The target is a helix-hairpin-helix domain-containing protein from Actinomadura. The site in question is a mostly helical surface, rich in aromatic and aliphatic side chains, with a few polar and positively charged ones among them.

Target sequence: MQPLQPMPPAPASAEGPKGILWAFVPFLTFGFGTPFSFLYAALRRGSRNLGVTAAGYGIALVGCLALTSSDEVVPVAFGTMLTMMLWVAGTAHAFAVRSSVFPRELPRNRINQHAIEVAKYRRTLREEARALAAEDPALAHELRIGRPDAPRTYDDGGLVDVNHAPGEIIAALPGMDAELAERVVRLRDTQGPFVSAEELAVNADLPPDIVPQLSEYSIFLP

The starting design, a 66-residue minibinder: ETEEEKEEKKKIKKELVEIAIEIIKKAIEKIKKAAADDDDDDDDDILEIIILMIDLNVVLFAYVLV

The two are predicted to dock like this:
């Protein structure tokens, strides 16, 4: 019996939180980058609200520039104060909406690689469970191999024990339905347990196109 | 302040506005291209936009000082 290998970890979000650099744009540009960062966000997400926000910041900053360029103290003081407020507000605003502009998601190729690794791992678990069942059938029953309907800690990789599992569980096998599962349960109750997927397919008159997938996920404990 | 100094400042401000408009055009074009791109290299595009905005800040700061 081979030792159980650990499940491959989900690909880490090793890229860190997405959009942090974008959210720093208003801060790093002293507020003058705010309209451009929100324009980017608006075009990226197709959001009219973000576009209106970009236009609003742009207009406000042009107004502040005009006030700051005045020859009089009151407009210059007011424009400078508003510029500082827009700098802080723009930065806070960008951080507040960052998660909606850059939703967390993994690159597609890493997602596919992880899915392949998980499928290979699950296949190894089924192979290990089959080997255990062949070597020690009593232990296989104790571990509830093939019984996803029962509480258990052993992970058999998704096997179903056709000889002992409820018909509802058998119906969940690839290519099975409630009618075929009921037929299988009747046959095992009247003619005895099956020894192989090939015997099951012959005796239950199963469509030949489902047998390979059925064989992958079925087990026949004595 | 002489009339020649006022005219020189006006000319410098006009040139700074033209430079600012060119930077803004480049930034908008880069933003459109980056937003249309399906590439996952968003950080590289954002860094380039930040550099353009720093250039714009320098130009706008010079405009205010003049």
């Amino acid at each position: 019996m081979q030792p159980l290998q650990p499940m491959p970890p989900a690909p880490a979000s090793a890229e860190g939180p997405k959009g942090i650099l974008w959210a720093f744009v208003p801060f790093l540009t002293f507020g003058f980058g705010t309209p451009f960062s929100f324009l980017y966000a608006a075009l990226r997400r197709g959001s009219r609200n973000l576009g209106v926000t970009a236009a609003g910041y742009g207009i406000a900053l042009v107004g502040c520039l005009a006030l700051t360029s005045s020859d009089e103290v009151v407009p210059v003081a007011f424009g400078t104060m508003l510029t500082m407020m827009l700098w802080v507000a723009g930065t806070a605003h960008a951080f507040a909406v960052r998660s909606s502009v850059f939703p967390r998601e993994l690159p597609r190729n890493r997602i596919n690689q992880h899915a392949i690794e998980v499928a290979k791992y699950r296949r190894t678990l089924r192979e290990e469970a089959r080997a255990l069942a062949a070597e020690d059938p009593a232990l296989a029953h104790e571990l509830r191999i093939g019984r996803p309907d029962a509480p258990r800690t052993y992970d058999d990789g998704g096997l179903v024990d056709v000889n002992h599992a409820p018909g509802e569980i058998i119906a969940a096998l690839p290519g099975m339905d409630a009618e075929l599962a009921e037929r299988v349960v009747r046959l095992r109750d009247t003619q005895g347990p099956f020894v192989s997927a090939e015997e099951l397919a012959v005796n239950a008159d199963l469509p030949p196109d489902i047998v390979p997938q059925l064989s992958e996920y079925s087990i026949f404990l004595p | 302040e002489t009339e020649e100094e006022k005219e020189e400042k006006k000319k410098i401000k006009k040139e700074l506005v033209e430079i600012a408009i060119e930077i803004i055009k480049k930034a908008i074009e880069k933003i459109k291209k980056a937003a249309a791109d399906d590439d996952d290299d968003d950080d590289d595009d954002i860094l380039e936009i930040i550099i353009l905005m720093i250039d714009l800040n320098v130009v706008l700061f010079a405009y205010v000082l003049v």

All structures here are computed, and every change in binding is a judgement drawn from the predicted interface, with nothing measured.

The binder meets the target with two helices. From helix 1, I24, A27, I31, A34 and A35 cover a patch formed by target F36, L39, Y40 and L43. Helix 2 lays I46, L47, I50, M53, L56, L60 and V64 along a surface that includes target L21, V25, F32 and F36. Binder D42 reaches target K18, Y40 and R44, and binder N57 hydrogen-bonds to the backbone of target T29. Edits are always to the binder, and each mutant is made from and compared with the parent, the best design so far.

Q: What does E22->K/I54->L do? Neither E22 in helix 1 nor I54 in helix 2 has a steady contact with the target.

A: Predicted binding is stronger, and this mutant becomes the parent. K22 still has no steady partner, while L54 grazes target L28 and T29. Leucine may fit there a little better, but such light contacts explain little, and either edit could be responsible.

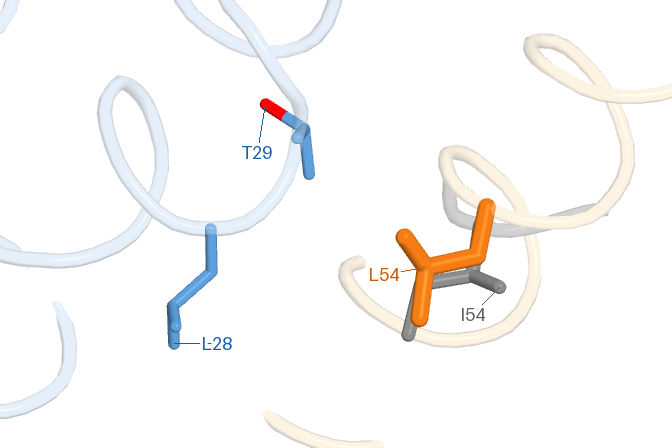
I54->L beside target L28 and T29, with the old side chain in gray, the new one in orange and target residues in blue. Dashes in these pictures mark polar contacts in a single prediction; the text counts only contacts that most of the models share.

Q: How about D38->P/D42->E/L47->A? Loop residue D38 has no steady contact. In helix 2, D42 hydrogen-bonds to target Y40 and forms a salt bridge with target R44, and L47 rests on target L21.

A: The mutant is predicted to bind more strongly, and all three edits carry forward. E42 keeps both polar links and also presses against target Y40 and F102, plausibly thanks to its extra methylene. P38 skims target Y40 and R44, and A47 only brushes target L21. The gain can't be assigned to any one edit.

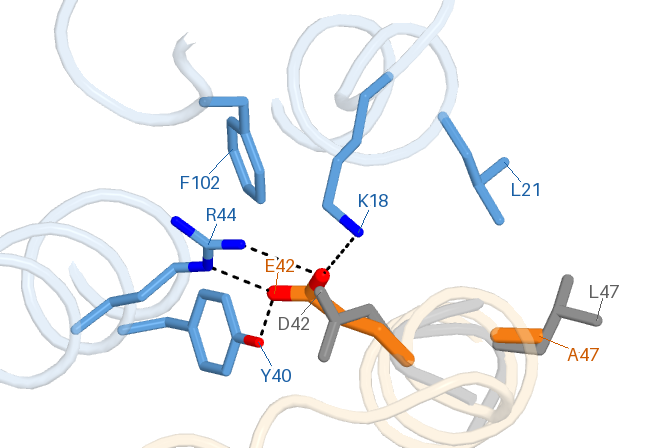
D42->E and L47->A with target K18, L21, Y40, R44 and F102.

Q: What happens with E42->P/N57->R? E42 engages target Y40, R44 and F102. Further along helix 2, N57 bonds to the backbone of target T29 and lies against target F32.

A: Predicted binding is much weaker. P42 hardly reaches target Y40 and F102, and R57 lies against target F30 and F32 without the backbone bond. Binder I28 gains target F36, while binder I46 loses target Y40. Removing polar anchors at both positions is a likely cause.

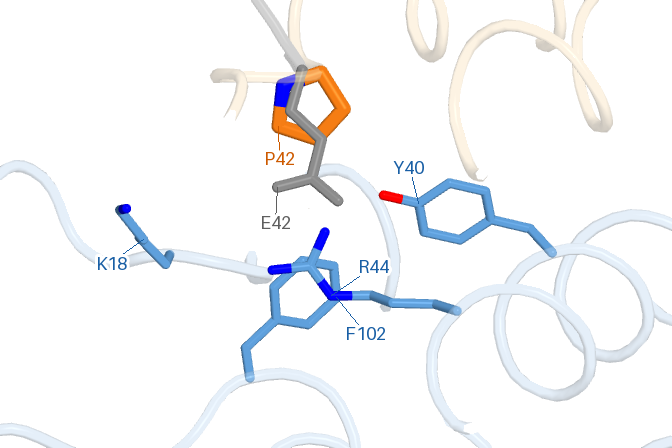
E42->P with target K18, Y40, R44 and F102.

Q: What about K32->R, in helix 1, where the lysine just brushes target L43?

A: Predicted binding is essentially unchanged, so the parent keeps K32. Arginine makes the same glancing contact and carries the same charge, which probably leaves the target little to distinguish.

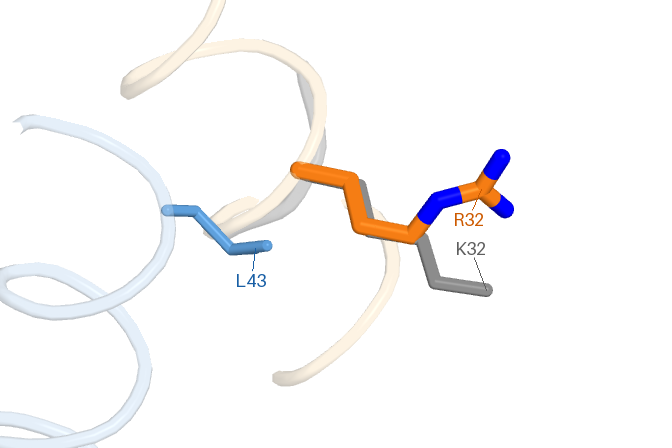
K32->R beside target L43.

Q: How does E42->S fare? The glutamate it replaces touches target Y40, R44 and F102.

A: Much weaker binding is predicted. S42 has no lasting contact with the target. Serine is uncharged and seems too short to span the gap.

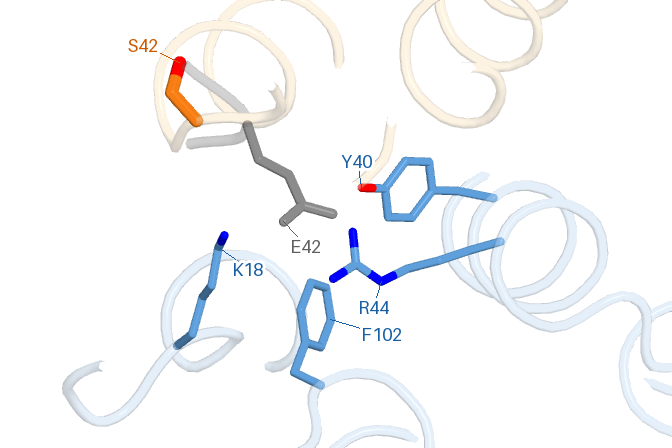
E42->S with target K18, Y40, R44 and F102.

Q: What does D43->A do? This helix 2 aspartate sits against target L21.

A: Predicted binding weakens sharply, and the binder can no longer be placed reliably on the target. The contact with target L21 hardly explains so large an effect. Aspartate may help stabilize the start of helix 2, though that is conjecture.

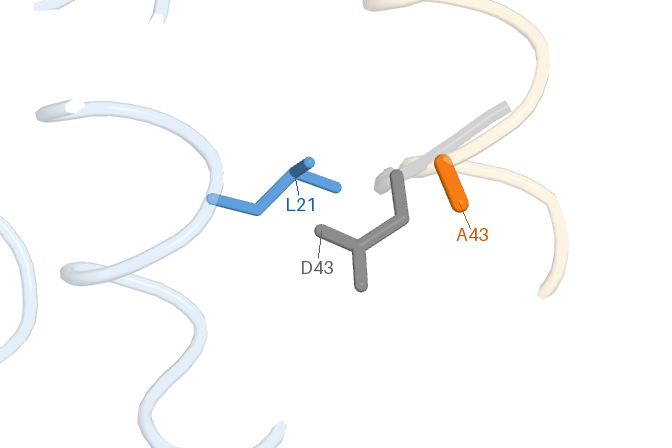
D43->A beside target L21.

Q: And E42->N, which puts an amide where the acid meets target Y40, R44 and F102?

A: This mutant has weaker predicted binding. N42 keeps the hydrogen bond to target Y40 but loses the salt bridge and the packing. The surviving bond may be why it costs less than serine.

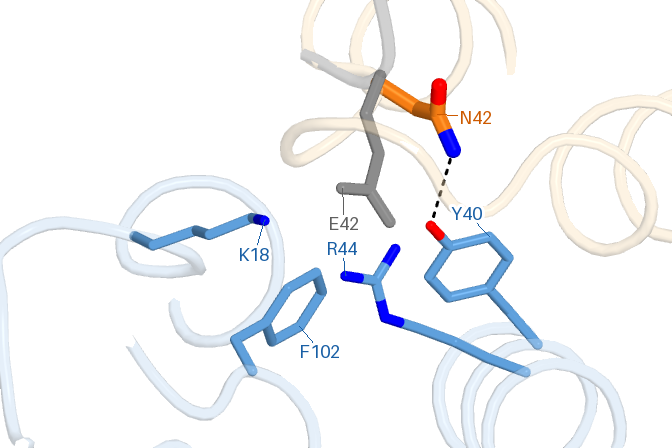
E42->N with target K18, Y40, R44 and F102.

Q: What comes of E42->F, an aromatic ring in place of the glutamate against target Y40, R44 and F102?

A: Binding is predicted to be far weaker. F42 contacts target W22, V25, Y40 and F102, but makes neither polar link. Other binder residues shift too: I46 trades target W22 and Y40 for V25, I50 loses target L21, and I28 gains target F36 and L39. The bulky ring appears to disturb the surrounding fit, so new contacts need not mean a better interface.

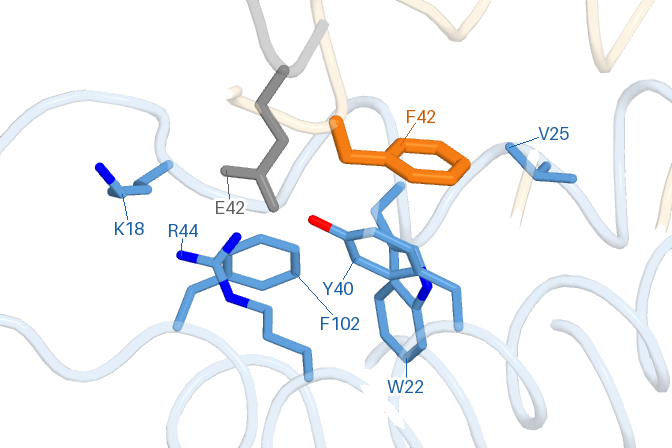
E42->F with target K18, W22, V25, Y40, R44 and F102.

Q: How about A35->Y/V64->T? A35 in helix 1 sits against target Y40 and L43, and V64 near the end of helix 2 touches target T68.

A: Predicted binding is much weaker, with no dependable arrangement of the complex. Tyrosine may be too large for the alanine's space, although the more polar threonine could also contribute.

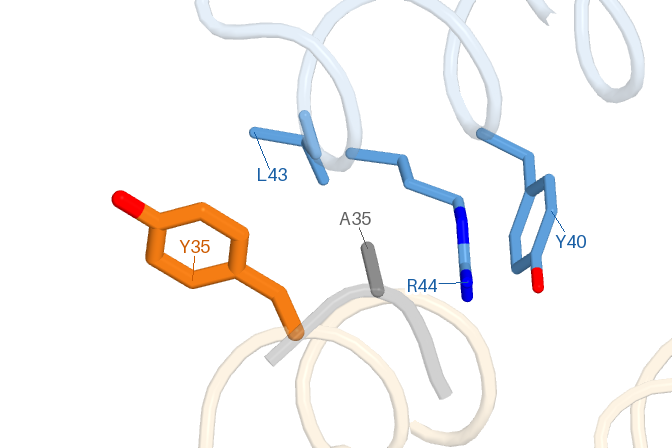
A35->Y with target Y40, L43 and R44.

Q: What does A35->Y/E42->D do? Both original residues touch target Y40, with A35 also meeting target L43, and E42 target R44 and F102.

A: Again the prediction is for far weaker binding, and the binder's position is uncertain. Aspartate makes both polar links in earlier designs, so suspicion falls mainly on crowding by tyrosine, though that edit is not tested alone.

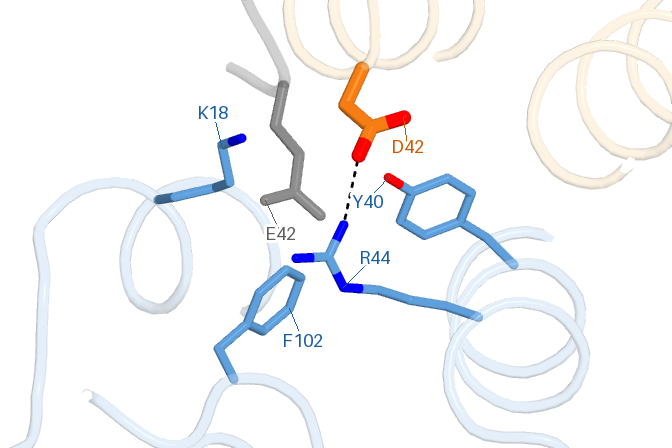
E42->D with target K18, Y40, R44 and F102.

Q: What about E42->R/I50->M/V64->I, all in helix 2? E42 pairs with target R44 beside Y40 and F102, I50 rests on target L21, V25 and L28, and V64 meets target T68.

A: Modelled binding is much weaker, and no trustworthy contacts emerge. Arginine would put a positive charge near target R44, making repulsion plausible, but the two hydrophobic swaps may also upset the packing.

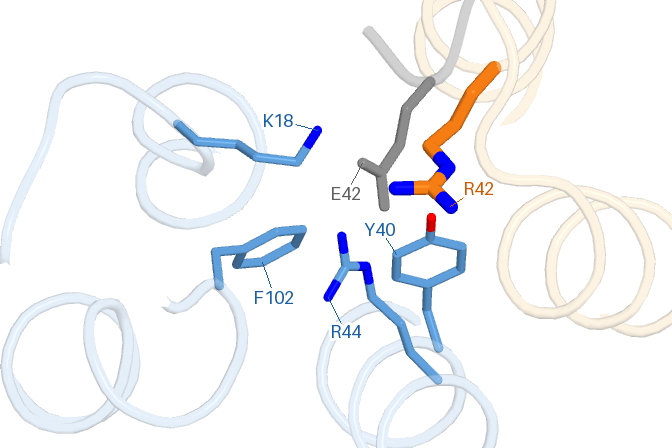
E42->R, overlaid on the parent's pose, with target K18, Y40, R44 and F102.

Q: How does E42->I fare, with a branched hydrocarbon replacing the acid at target Y40, R44 and F102?

A: Predicted binding is weaker. I42 stays against target Y40 and F102 but cannot form the hydrogen bond or salt bridge. Packing seems to supply only part of what glutamate offers.

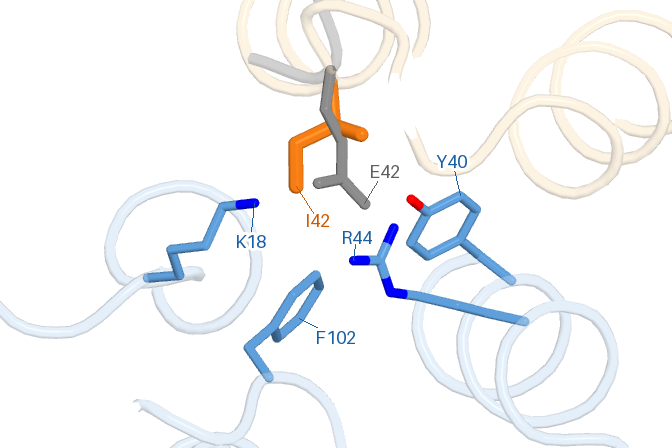
E42->I with target K18, Y40, R44 and F102.

Q: What happens with I31->K/A35->L? In helix 1, I31 nestles among target F36, L39 and Y40, and A35 meets target Y40 and L43.

A: Far weaker binding is predicted, without a reliable placement. A charge in this hydrophobic patch is probably costly, and leucine may crowd position 35.

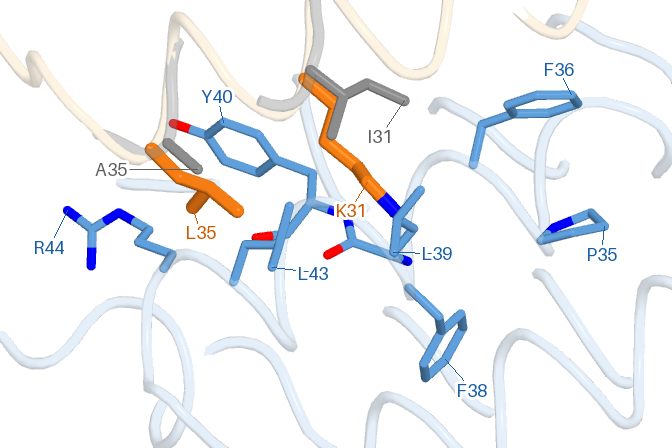
I31->K and A35->L, overlaid on the parent's pose, with target F36, L39, Y40 and L43.

Q: And E42->I/A47->L? E42 contacts target Y40, R44 and F102, while A47 lightly touches target L21.

A: The pair gives weaker predicted binding than the parent. I42 again lies against target Y40 and F102, and L47 restores fuller contact with target L21. Binder I28 gains target F36, binder L56 loses it, and binder I46 loses target Y40. The leucine apparently cannot make up for the missing polar links.

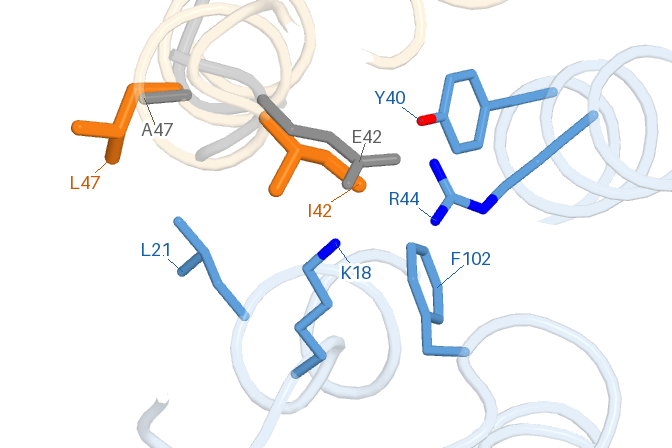
E42->I and A47->L with target K18, L21, Y40, R44 and F102.

Q: What does I31->M/A34->R do? I31 touches target F36, L39 and Y40, and A34, a turn further along, touches target Y40.

A: Predicted binding is much weaker, and the complex is poorly defined. Flexible methionine may fit less snugly, or the large, charged arginine may intrude near target Y40.

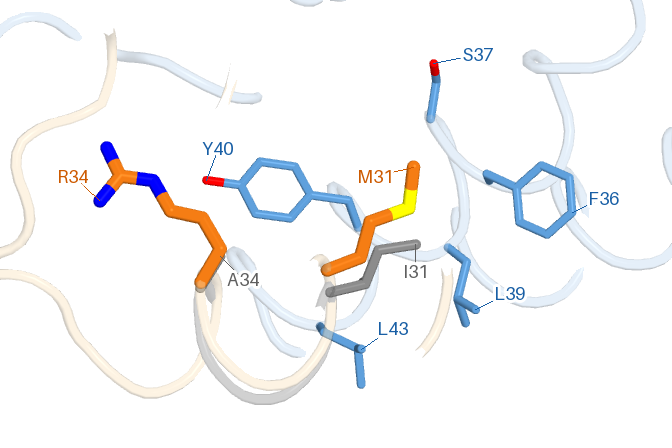
I31->M and A34->R with target F36, S37, L39, Y40 and L43.

Q: How about M53->L? In the middle of helix 2, the methionine lies against target T29, G33 and F36.

A: Predicted binding is stronger, making this the new parent. L53 keeps target T29 and F36 and gives up G33. Binder I28 now reaches target L39, and binder N57 shifts its packing from target F32 to T29. The shorter, less flexible leucine may let its neighbours settle more closely.

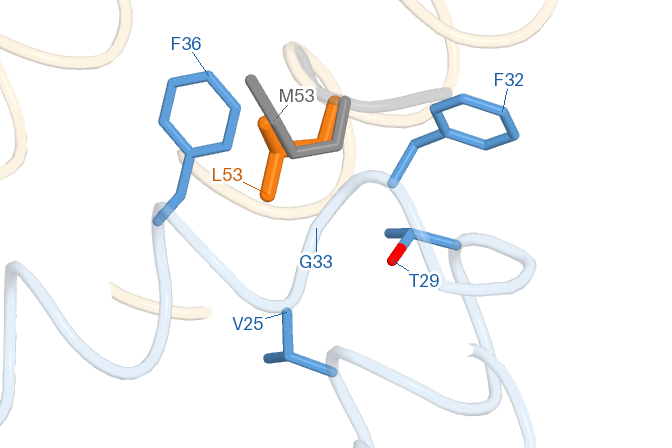
M53->L with target V25, T29, F32, G33 and F36.

Q: What comes of I31->M/A35->Y/L54->M? I31 and A35 together cover target F36, L39, Y40 and L43, while L54 grazes target L28 and T29.

A: The mutant is expected to bind far more weakly, and its placement is unreliable. Every mutant that enlarges A35 ends this way, which suggests crowding, but either methionine could share the blame.

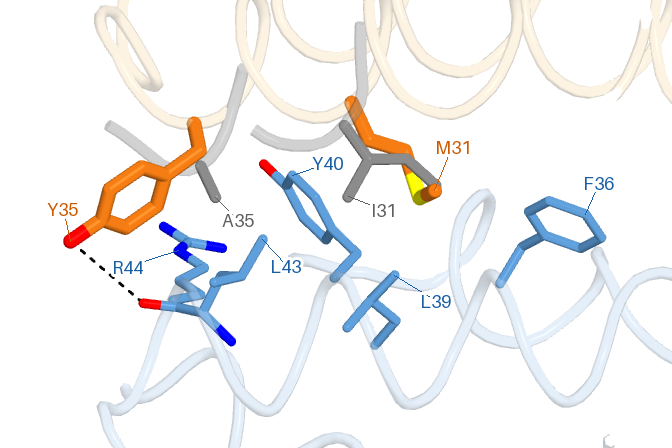
I31->M and A35->Y with target F36, L39, Y40, L43 and R44.

The best design overall carries E22->K/D38->P/D42->E/L47->A/M53->L/I54->L. Its predicted binding is much stronger than the starting design's, and its interface is modelled with confidence.

Final sequence: ETEEEKEEKKKIKKELVEIAIKIIKKAIEKIKKAAADPDDDEDDDIAEIIILLLDLNVVLFAYVLV

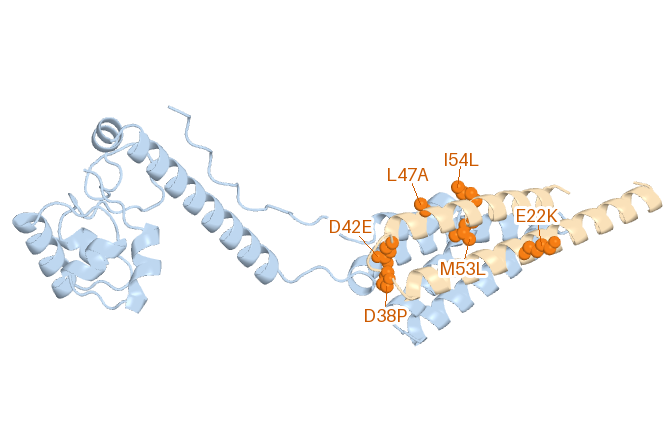
The final complex, with the target in pale blue, the binder in pale orange and side chains that differ from the start as orange spheres.

For this target, the predictions favor a broad hydrophobic face with two polar anchors. On binder helix 1, I24, A27, I28, I31 and A35 cover target F36, L39, Y40 and L43. On helix 2, I46 and I50 cover the area around target L21, W22 and V25, while L53, L56 and L60 lie across target T29, F32 and F36, with leucine preferred to methionine at 53. Binder Y63 and V64 extend the face to target L65 and T68.

The better-supported anchor is binder E42, which combines a salt bridge to target R44, a hydrogen bond to target Y40 and packing against target Y40 and F102. The other is binder N57, bonded to the backbone of target T29. The predictions favor keeping both, along with binder D43, and disfavor serine, asparagine, isoleucine or phenylalanine at 42. On the less direct evidence of combined edits, they also argue against proline or arginine at binder position 42, lysine or methionine at 31, and bulky side chains at 34 and 35.